# Worked Example: A Nanobody Against a DUF493 Domain-Containing Protein

The target is a bacterial DUF493 domain-containing protein.

Target sequence: MSPSGKEETPLEFPLECHFRIIAEDLQNMHFVIETVLMELGVHDPLEQSNTSAKGKYISFSVSTSVESLDKLNKIDKELRLIQGVKMVL

Starting nanobody, numbered, like the target, sequentially from the first residue shown: QVQLQESGGGLVQAGGSLRLSCAASGSIFNIVESGWYRQAPGKLRELVAAIYGQGSTEYADSVKGRFTISRDNAKNTVYLQMNSLKAEDTAVYYCNADAYEDGEFVDYWGQGTQVTVSS

This is the structural model for those sequences.
Amino acid sequence: MSPSGKEETPLEFPLECHFRIIAEDLQNMHFVIETVLMELGVHDPLEQSNTSAKGKYISFSVSTSVESLDKLNKIDKELRLIQGVKMVL
Amino acid sequence: QVQLQESGGGLVQAGGSLRLSCAASGSIFNIVESGWYRQAPGKLRELVAAIYGQGSTEYADSVKGRFTISRDNAKNTVYLQMNSLKAEDTAVYYCNADAYEDGEFVDYWGQGTQVTVSS
């Protein structure tokens, strides 16, 4: 979990968070992740970046403003539950 | 940073077996893919076998049925069991790991271990 907030200060909401999602490069993975995000109320664009050297994993990212710690944890948890997702940072 | 150490290479007669080991240390939880490559003199480095985070494996056609890649998570070690060795398997074998670090996928390589198959 990698929120954009500072670790030296108390968390203040709304907080801008940046999520990085490392997933298997399966068909429709972008669509699946985006659908889960939309169901969580995250409508910010999901961007695809690079792939691993053997091409089996791909990195996605999204930046979004979250209203509470509960929401931040919910997003992280739901992303980690997606079949094919290995890491959420 | 990830460090990879190969062992288990050597001289073996055709038809024989060897097991290569690749022990990983450092930022090992960042590793998402592992594999073995080989390079014979005058040839390009080629993938021999790969093992992925979900446990699936891939093999070069030339080694299918003879080589098996496996992983021992408790020891952070990836193995290549090589059976029914042939002269054409003679090469330097390199362990490889792909890790996700600082927003990018990064390759790590061992220094290589020589496998020589004699007739």

All structures and binding outcomes described here are computed predictions, not laboratory measurements.

## V32Q with F105Y

The first candidate changes two binder residues of the starting nanobody, which serves as the current lead: Val32 in CDR1 becomes Gln, and Phe105 in CDR3 becomes Tyr. The pair is predicted to weaken binding severely. In the lead, Val32 rests against the target's Tyr57 and Lys86, while Phe105 is buried among the target's Ile22, Asn50, Thr51, Ser52, Tyr57, Ile58 and Ser59. The model places neither new side chain with confidence. Both mutations add polarity where a nonpolar side chain sat, which probably costs packing, but the pair cannot show which one matters more. The starting nanobody remains the lead.

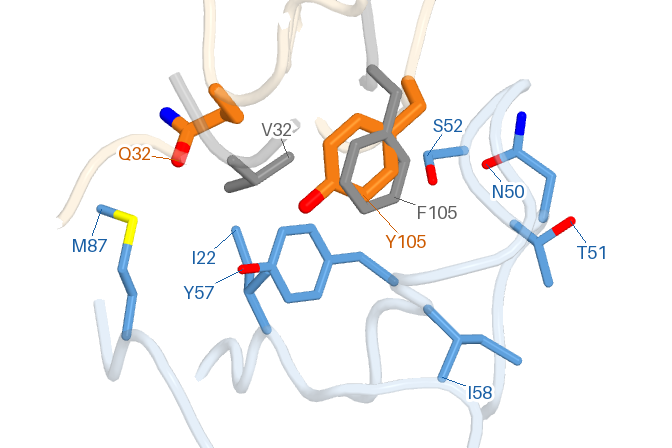
Close-up of V32Q and F105Y, with the old side chains in gray, the new ones in orange and target residues including Ile22, Tyr57, Ile58 and Met87 in blue. Here and below, any dashes link polar atoms that lie close in one sampled model; only those that persist from model to model count as bonds in the text.

## V32I with Q54G

Here Val32 becomes Ile, and Gln54 in CDR2 becomes Gly. The modelled interface deteriorates, plainly though not drastically. Val32 has the contacts just described; Gln54 lies against the target's Glu24 and hydrogen-bonds to its Tyr57. Neither replacement is positioned confidently. Glycine has no side chain with which to replace glutamine's contacts, a likely part of the loss, though the two mutations are not separated here. The lead stands.

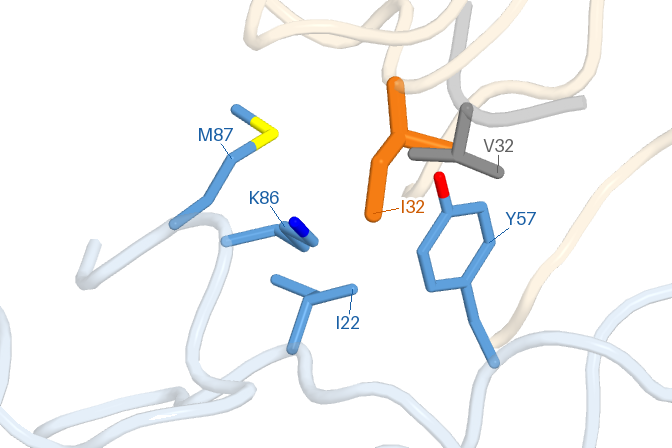
Close-up of V32I beside the target's Ile22, Tyr57, Lys86 and Met87.

## F105P

Phe105 is now changed alone, to Pro, and the candidate is expected to be a far weaker binder. The phenylalanine touches seven target residues, from Ile22 to Ser59; for the proline, the model offers no reliable placement. Proline is smaller and lacks an aromatic ring, so it probably cannot fill the same space. Phe105 stays.

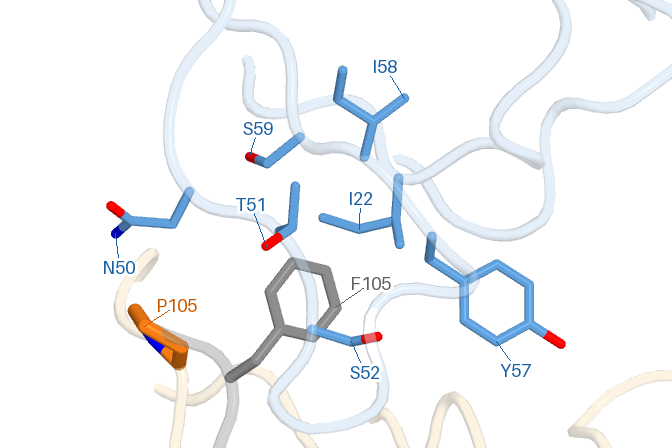
Close-up of F105P, with the target's Ile22, Asn50, Tyr57 and Ile58 among the residues drawn.

## F105R

With Arg at position 105, again as a single mutation, affinity is expected to fall greatly. Arginine is long enough to reach the target, but it carries a positive charge into a site where the lead's phenylalanine lies against Ile22, Tyr57 and Ile58. That charge is the likely problem, although the arginine's own position is uncertain. The mutation is not carried forward.

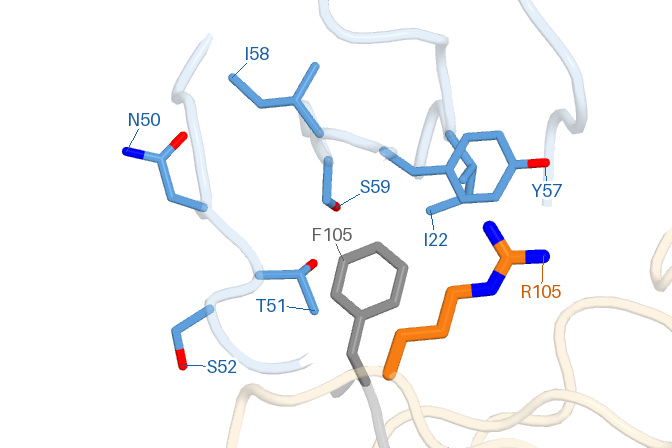
Close-up of F105R near the target's Ile22, Thr51, Tyr57 and Ile58.

## F105T

Thr at position 105 is also predicted to weaken binding, by a clear margin but not as heavily as Pro or Arg. Threonine is small and partly polar, so it presumably gives up much of the contact that Phe105 makes with the target. Its modelled position is not dependable enough to say which contacts survive. The starting nanobody is still the lead.

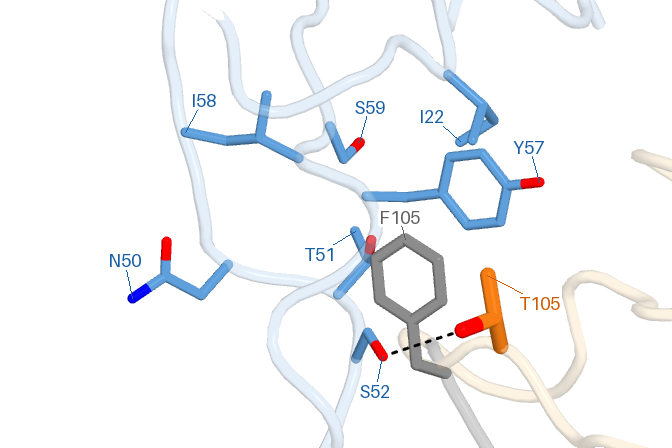
Close-up of F105T facing the target's Ile22, Ser52, Tyr57 and Ile58.

## Y52D with D98E

This candidate joins a CDR2 mutation, Tyr52 to Asp, with a CDR3 mutation, Asp98 to Glu. It is expected to be a much stronger binder than the current lead. Tyr52 lies against the target's Lys54 and Lys56; Asp52 instead forms a salt bridge with the target's Lys86. Asp98 has a salt bridge with Lys54 and a hydrogen bond to the backbone of Ala53. Glu98 keeps the salt bridge and hydrogen-bonds to Ser52 instead. A new negative charge facing a lysine is a plausible source of the gain, but the pair does not reveal how much each mutation contributes. Both are carried forward, and the lead now has Asp52 and Glu98.

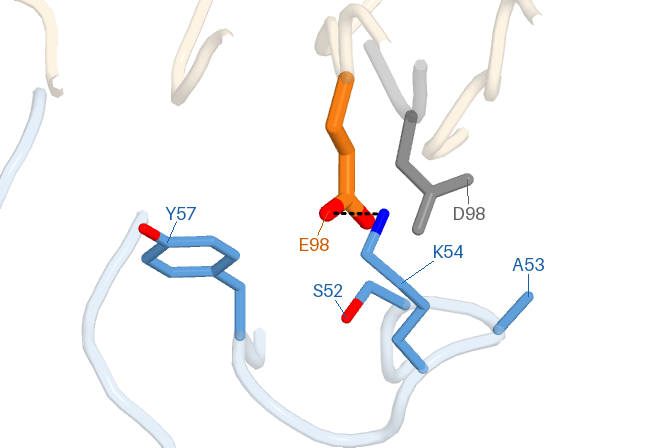
Close-up of D98E with the target's Ser52, Ala53, Lys54 and Tyr57.

## V32I

V32I returns, this time alone and on the new lead. Predicted binding is essentially unchanged. Val32 now lies against the target's Ile22, Tyr57 and Met87; Ile32 keeps the first two and meets Lys86 in place of Met87. Nearby, the binder's Asn30 loses its contact with Met87. Valine and isoleucine are both nonpolar and similar in size, which fits the small effect. With no gain to justify a change, Val32 is kept.

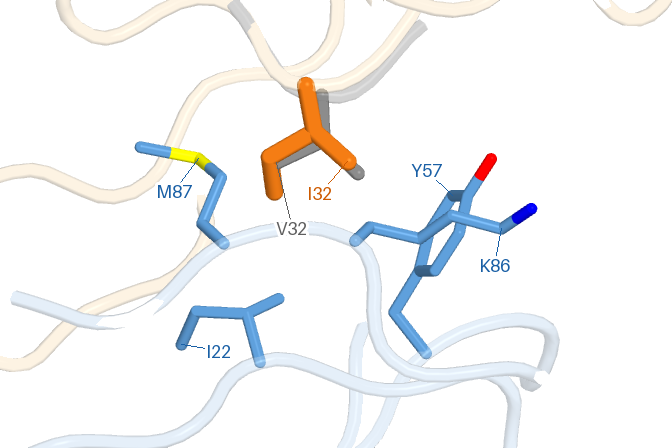
Close-up of V32I on the new lead, with the target's Ile22, Tyr57, Lys86 and Met87.

## D52T with F105P

Asp52 becomes Thr while Phe105 becomes Pro, and the modelled interface deteriorates badly. Threonine has no charge with which to keep the salt bridge to the target's Lys86, and neither new residue has a trustworthy position. Since F105P alone was heavily damaging on the earlier lead, this result says little about D52T itself. Asp52 and Phe105 both remain.

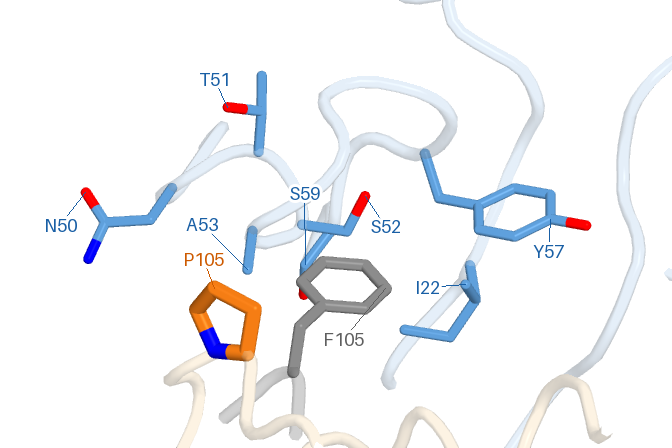
Close-up of F105P on the new lead, near the target's Ile22, Asn50, Ala53 and Tyr57.

## Y100V with D107G

Two CDR3 residues change: Tyr100 to Val and Asp107 to Gly. Affinity is expected to drop greatly. Tyr100 lies against the target's Arg20, Ile22 and Ser59 and hydrogen-bonds to Ser59; Val100 touches only Ile22 and Leu89. Asp107 has a salt bridge with Lys54, whereas Gly107 has no lasting contact with the target. The binder's Glu98 also loses its hydrogen bond to Ser52. Losing a polar aromatic side chain and a negative charge together probably explains much of the drop, without dividing it between them. The lead does not change.

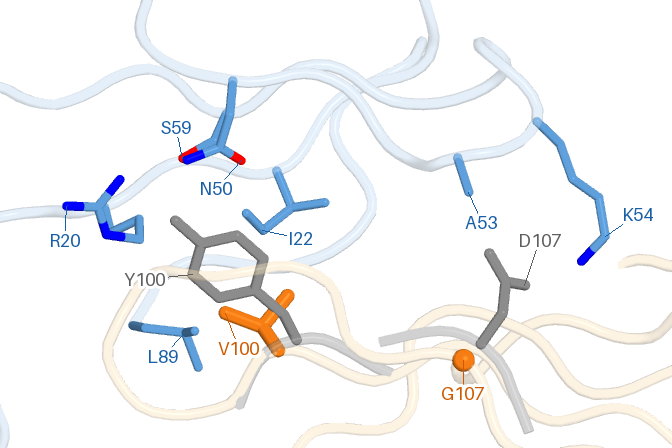
Close-up of Y100V and D107G, with the target's Arg20, Ile22, Lys54 and Ser59 among the residues drawn.

## V32A with Y100N

Val32 is cut back to Ala and Tyr100 is replaced by Asn, a combination predicted to weaken binding severely. Both new side chains are smaller than those they replace, so lost contact with the target is a reasonable explanation. The model settles on no clear position for either, and the damage cannot be assigned to one of them. Val32 and Tyr100 are retained.

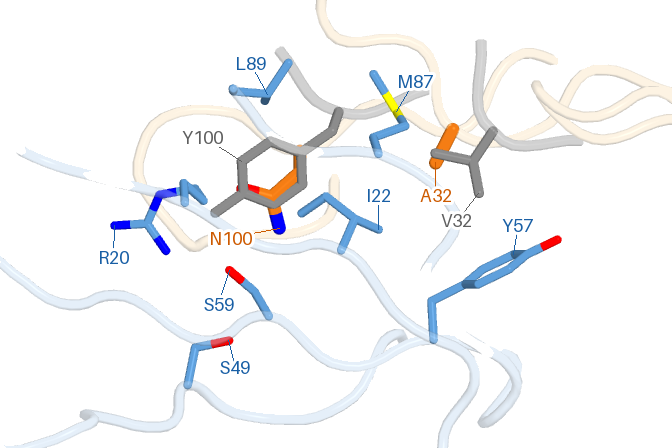
Close-up of V32A and Y100N, with the target's Arg20, Ile22, Tyr57 and Met87 among the residues drawn.

## E98Y with G103P

Glu98 becomes Tyr and Gly103 becomes Pro, both in CDR3. The candidate is expected to be a weaker binder, by a clear margin. Tyr98 lies against the target's Ser52, Lys54 and Tyr57 and hydrogen-bonds to the backbone of Ala53, but it lacks the charge behind Glu98's salt bridge with Lys54. That loss may outweigh the added contact. Pro103 keeps the backbone hydrogen bond that Gly103 makes to the target's Asn50. Elsewhere, the binder's Asp102 gains a salt bridge with Arg20, while Phe105 loses its contact with Asn50. The lead keeps Glu98 and Gly103.

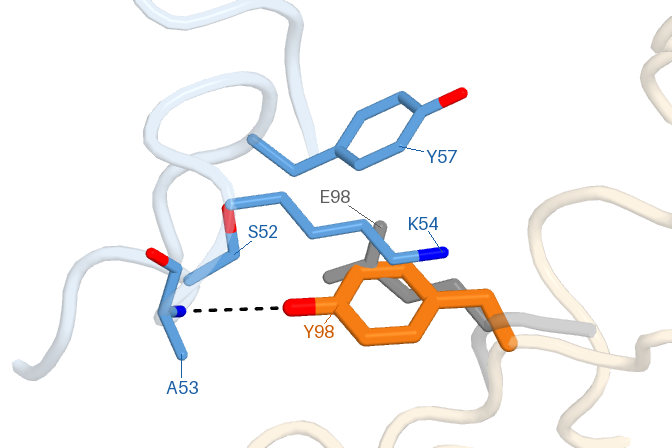
Close-up of E98Y with the target's Ser52, Ala53, Lys54 and Tyr57.

## F105M

Met now replaces Phe105, and predicted binding falls sharply. Methionine is nonpolar and fairly large, yet it has no aromatic ring, so that feature may matter here. The methionine is not confidently placed, and the contacts do not explain why it fares worse than the smaller threonine did on the earlier lead. Phe105 stays in place.

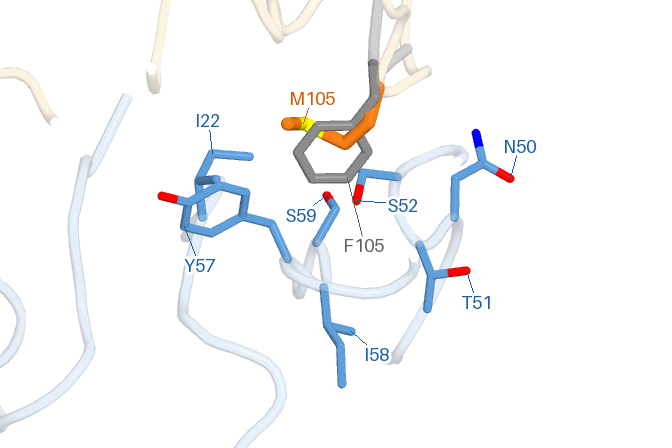
Close-up of F105M among the target's Ile22, Thr51, Tyr57 and Ile58.

## D102R

Asp102 in CDR3 becomes Arg, reversing its charge, and the model sees no meaningful difference in binding. Neither side chain has a steady contact with the target, which fits the neutral result. Asp102 is left as it was.

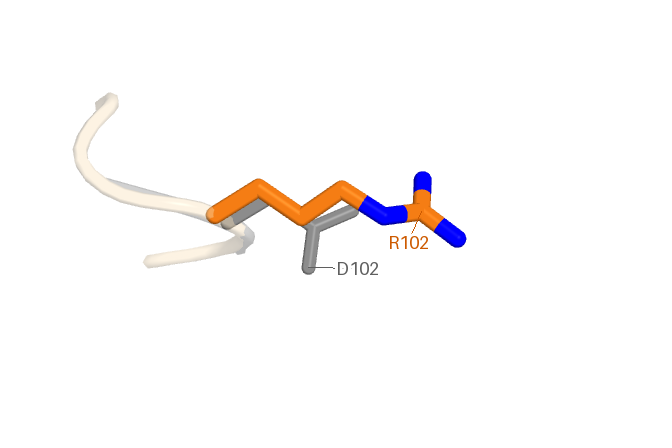
Close-up of D102R, where no target residue is near enough to be drawn.

## V32Y

A single mutation turns Val32 into Tyr, and the candidate is predicted to be a far weaker binder. Tyr32 still lies against the target's Ile22, Tyr57 and Met87, just as Val32 does. The losses fall on its neighbors: Asn30 no longer touches Met87, and Glu98 no longer hydrogen-bonds to Ser52. Tyrosine's greater bulk may disturb the surrounding fit. The lead keeps Val32.

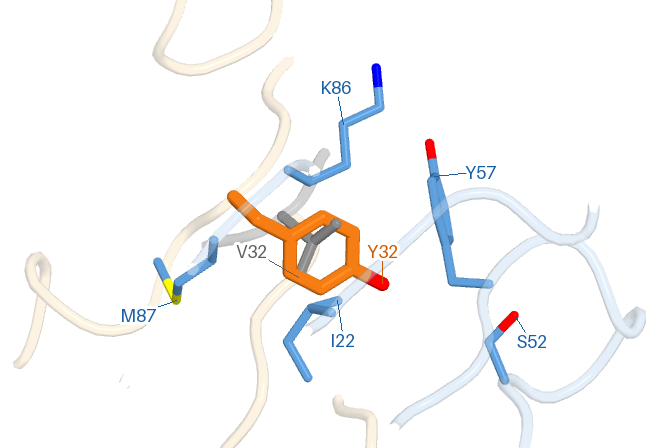
Close-up of V32Y with the target's Ile22, Ser52, Tyr57 and Met87 among the residues drawn.

## I31L with F105L

Ile31 in CDR1 and Phe105 in CDR3 both become Leu, and the modelled interface deteriorates clearly. Position 31 makes only slight contact with the target's Met87 before and after. Leu105 keeps Ile22, Ser52, Tyr57, Ile58 and Ser59 but no longer lies against Asn50 or Thr51, as might be expected of a smaller, non-aromatic side chain. Its backbone gains a hydrogen bond to Asn50, while Gly103 loses its own. Tyr100 also loses its hydrogen bond to Ser59. Neither leucine is carried forward.

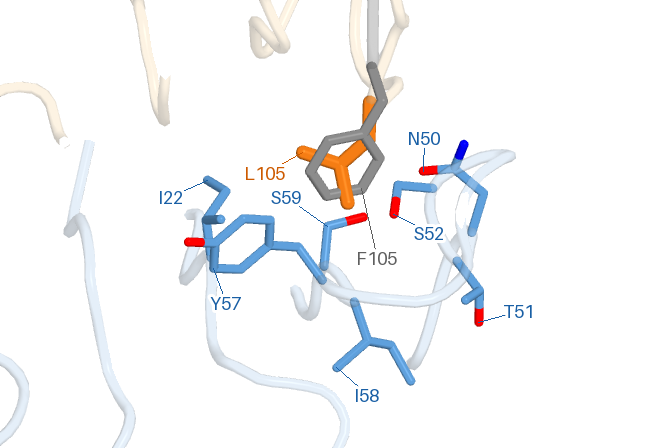
Close-up of F105L with the target's Ile22, Asn50, Thr51 and Tyr57 among the residues drawn.

## G53N

Gly53 in CDR2 becomes Asn, and this single mutation is predicted to strengthen binding by a clear margin. In the current lead, Gly53 has no steady contact with the target. Asn53 places a hydrogen bond on the backbone of the target's Lys86, and the binder's Val32 now also touches Lys86. A polar side chain where there was none is the likely source of the gain. The lead now carries Asp52, Asn53 and Glu98.

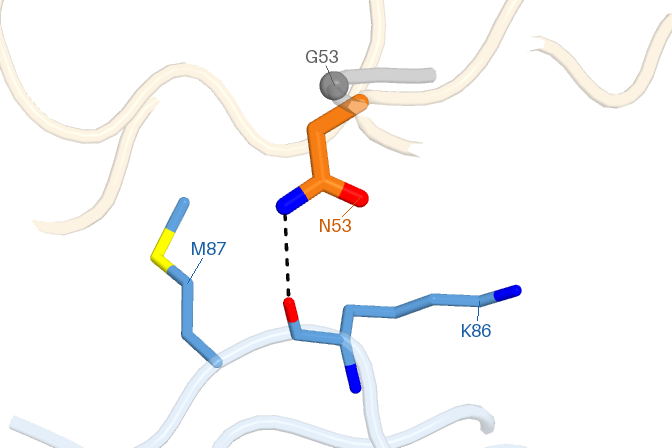
Close-up of G53N beside the target's Lys86 and Met87.

## N53H with E98D

Asn53 becomes His, and Glu98 goes back to Asp. Together they are expected to reduce affinity greatly. His53 lies against the target's Met87 but loses the hydrogen bond to the backbone of Lys86. Asp98 makes only faint contact with Ser52 and Tyr57, without Glu98's hydrogen bond to Ser52 or salt bridge with Lys54. Aspartate has the same charge but is shorter, so reach may be the difficulty. The two effects remain unseparated, and the lead keeps Asn53 and Glu98.

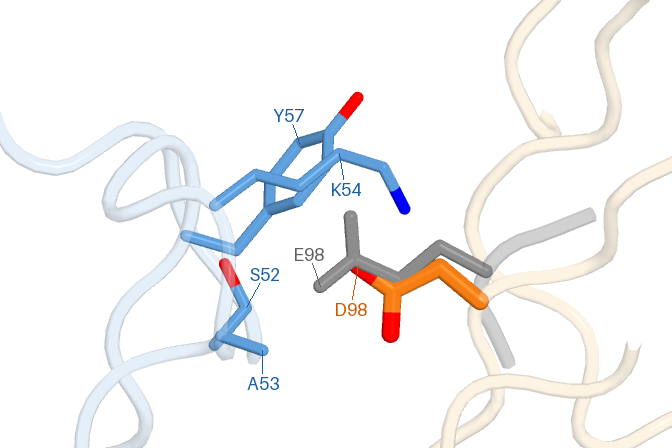
Close-up of E98D with the target's Ser52, Ala53, Lys54 and Tyr57.

## E33P with G103S

Glu33 in CDR1 becomes Pro and Gly103 becomes Ser, and binding is predicted to weaken drastically. Glu33 forms a salt bridge with the target's Lys56 and a hydrogen bond to Tyr57. Proline can offer neither the charge nor a comparable polar group, a likely contributor to the loss. Both new residues are poorly defined in the model, so the part played by G103S stays unknown. Neither mutation is adopted.

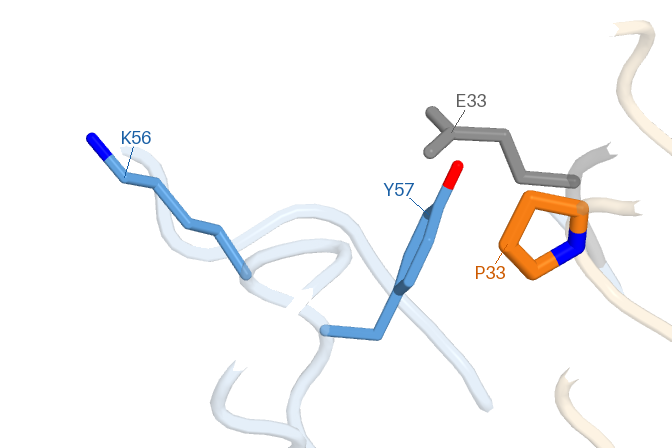
Close-up of E33P with the target's Lys56 and Tyr57.

## The Final Design

The best candidate is the starting nanobody with Y52D, G53N and D98E. It is predicted to bind far more strongly than the start.

Final sequence: QVQLQESGGGLVQAGGSLRLSCAASGSIFNIVESGWYRQAPGKLRELVAAIDNQGSTEYADSVKGRFTISRDNAKNTVYLQMNSLKAEDTAVYYCNAEAYEDGEFVDYWGQGTQVTVSS

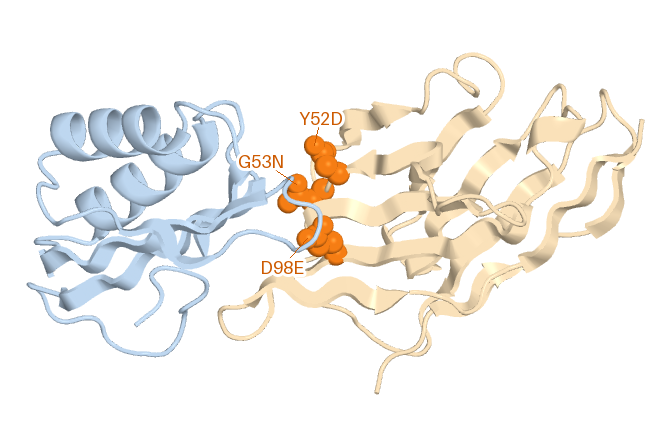
The whole final complex, with the target in pale blue, the binder in pale orange and the side chains that differ from the start shown as orange spheres.

## What This Target Wants from a Binder

The predictions favor a nonpolar, aromatic anchor at position 105, set among the target's Ile22, Tyr57 and Ile58. Every replacement tried there does worse. Pro, Arg, Thr and Met do so alone, while Tyr and Leu were tested only alongside other mutations. Position 32 favors a modest nonpolar side chain: Val and Ile are nearly equivalent, and Tyr is strongly disfavored. Gln and Ala also appear in losing pairs, which is weaker evidence.

Around this core, the target's lysines favor negative charge. In the final model, Asp52 pairs with Lys86, Glu33 with Lys56, and Glu98 and Asp107 with Lys54. These positions were changed only in combination, so their separate worth is uncertain. Asp52 also sits close to the target's Glu24, a like charge that may offset some of its benefit. At position 98, Glu seems preferable to Asp or Tyr, with the same caution.

Asn53 has firmer support, because G53N improves the prediction by itself: a polar side chain that can hydrogen-bond to the backbone of Lys86 suits this spot. Tyr100, which combines an aromatic ring with a polar group, appears worth keeping near Arg20 and Ser59, though it too was altered only in pairs. Gln54 and Gly103 are best left alone until tested singly. Position 102 looks tolerant, since even a reversal of charge changes little.

What the predictions advise against is charge, lost bulk or a lost ring at position 105, excess bulk at position 32, and giving up the acidic side chains that face the lysines.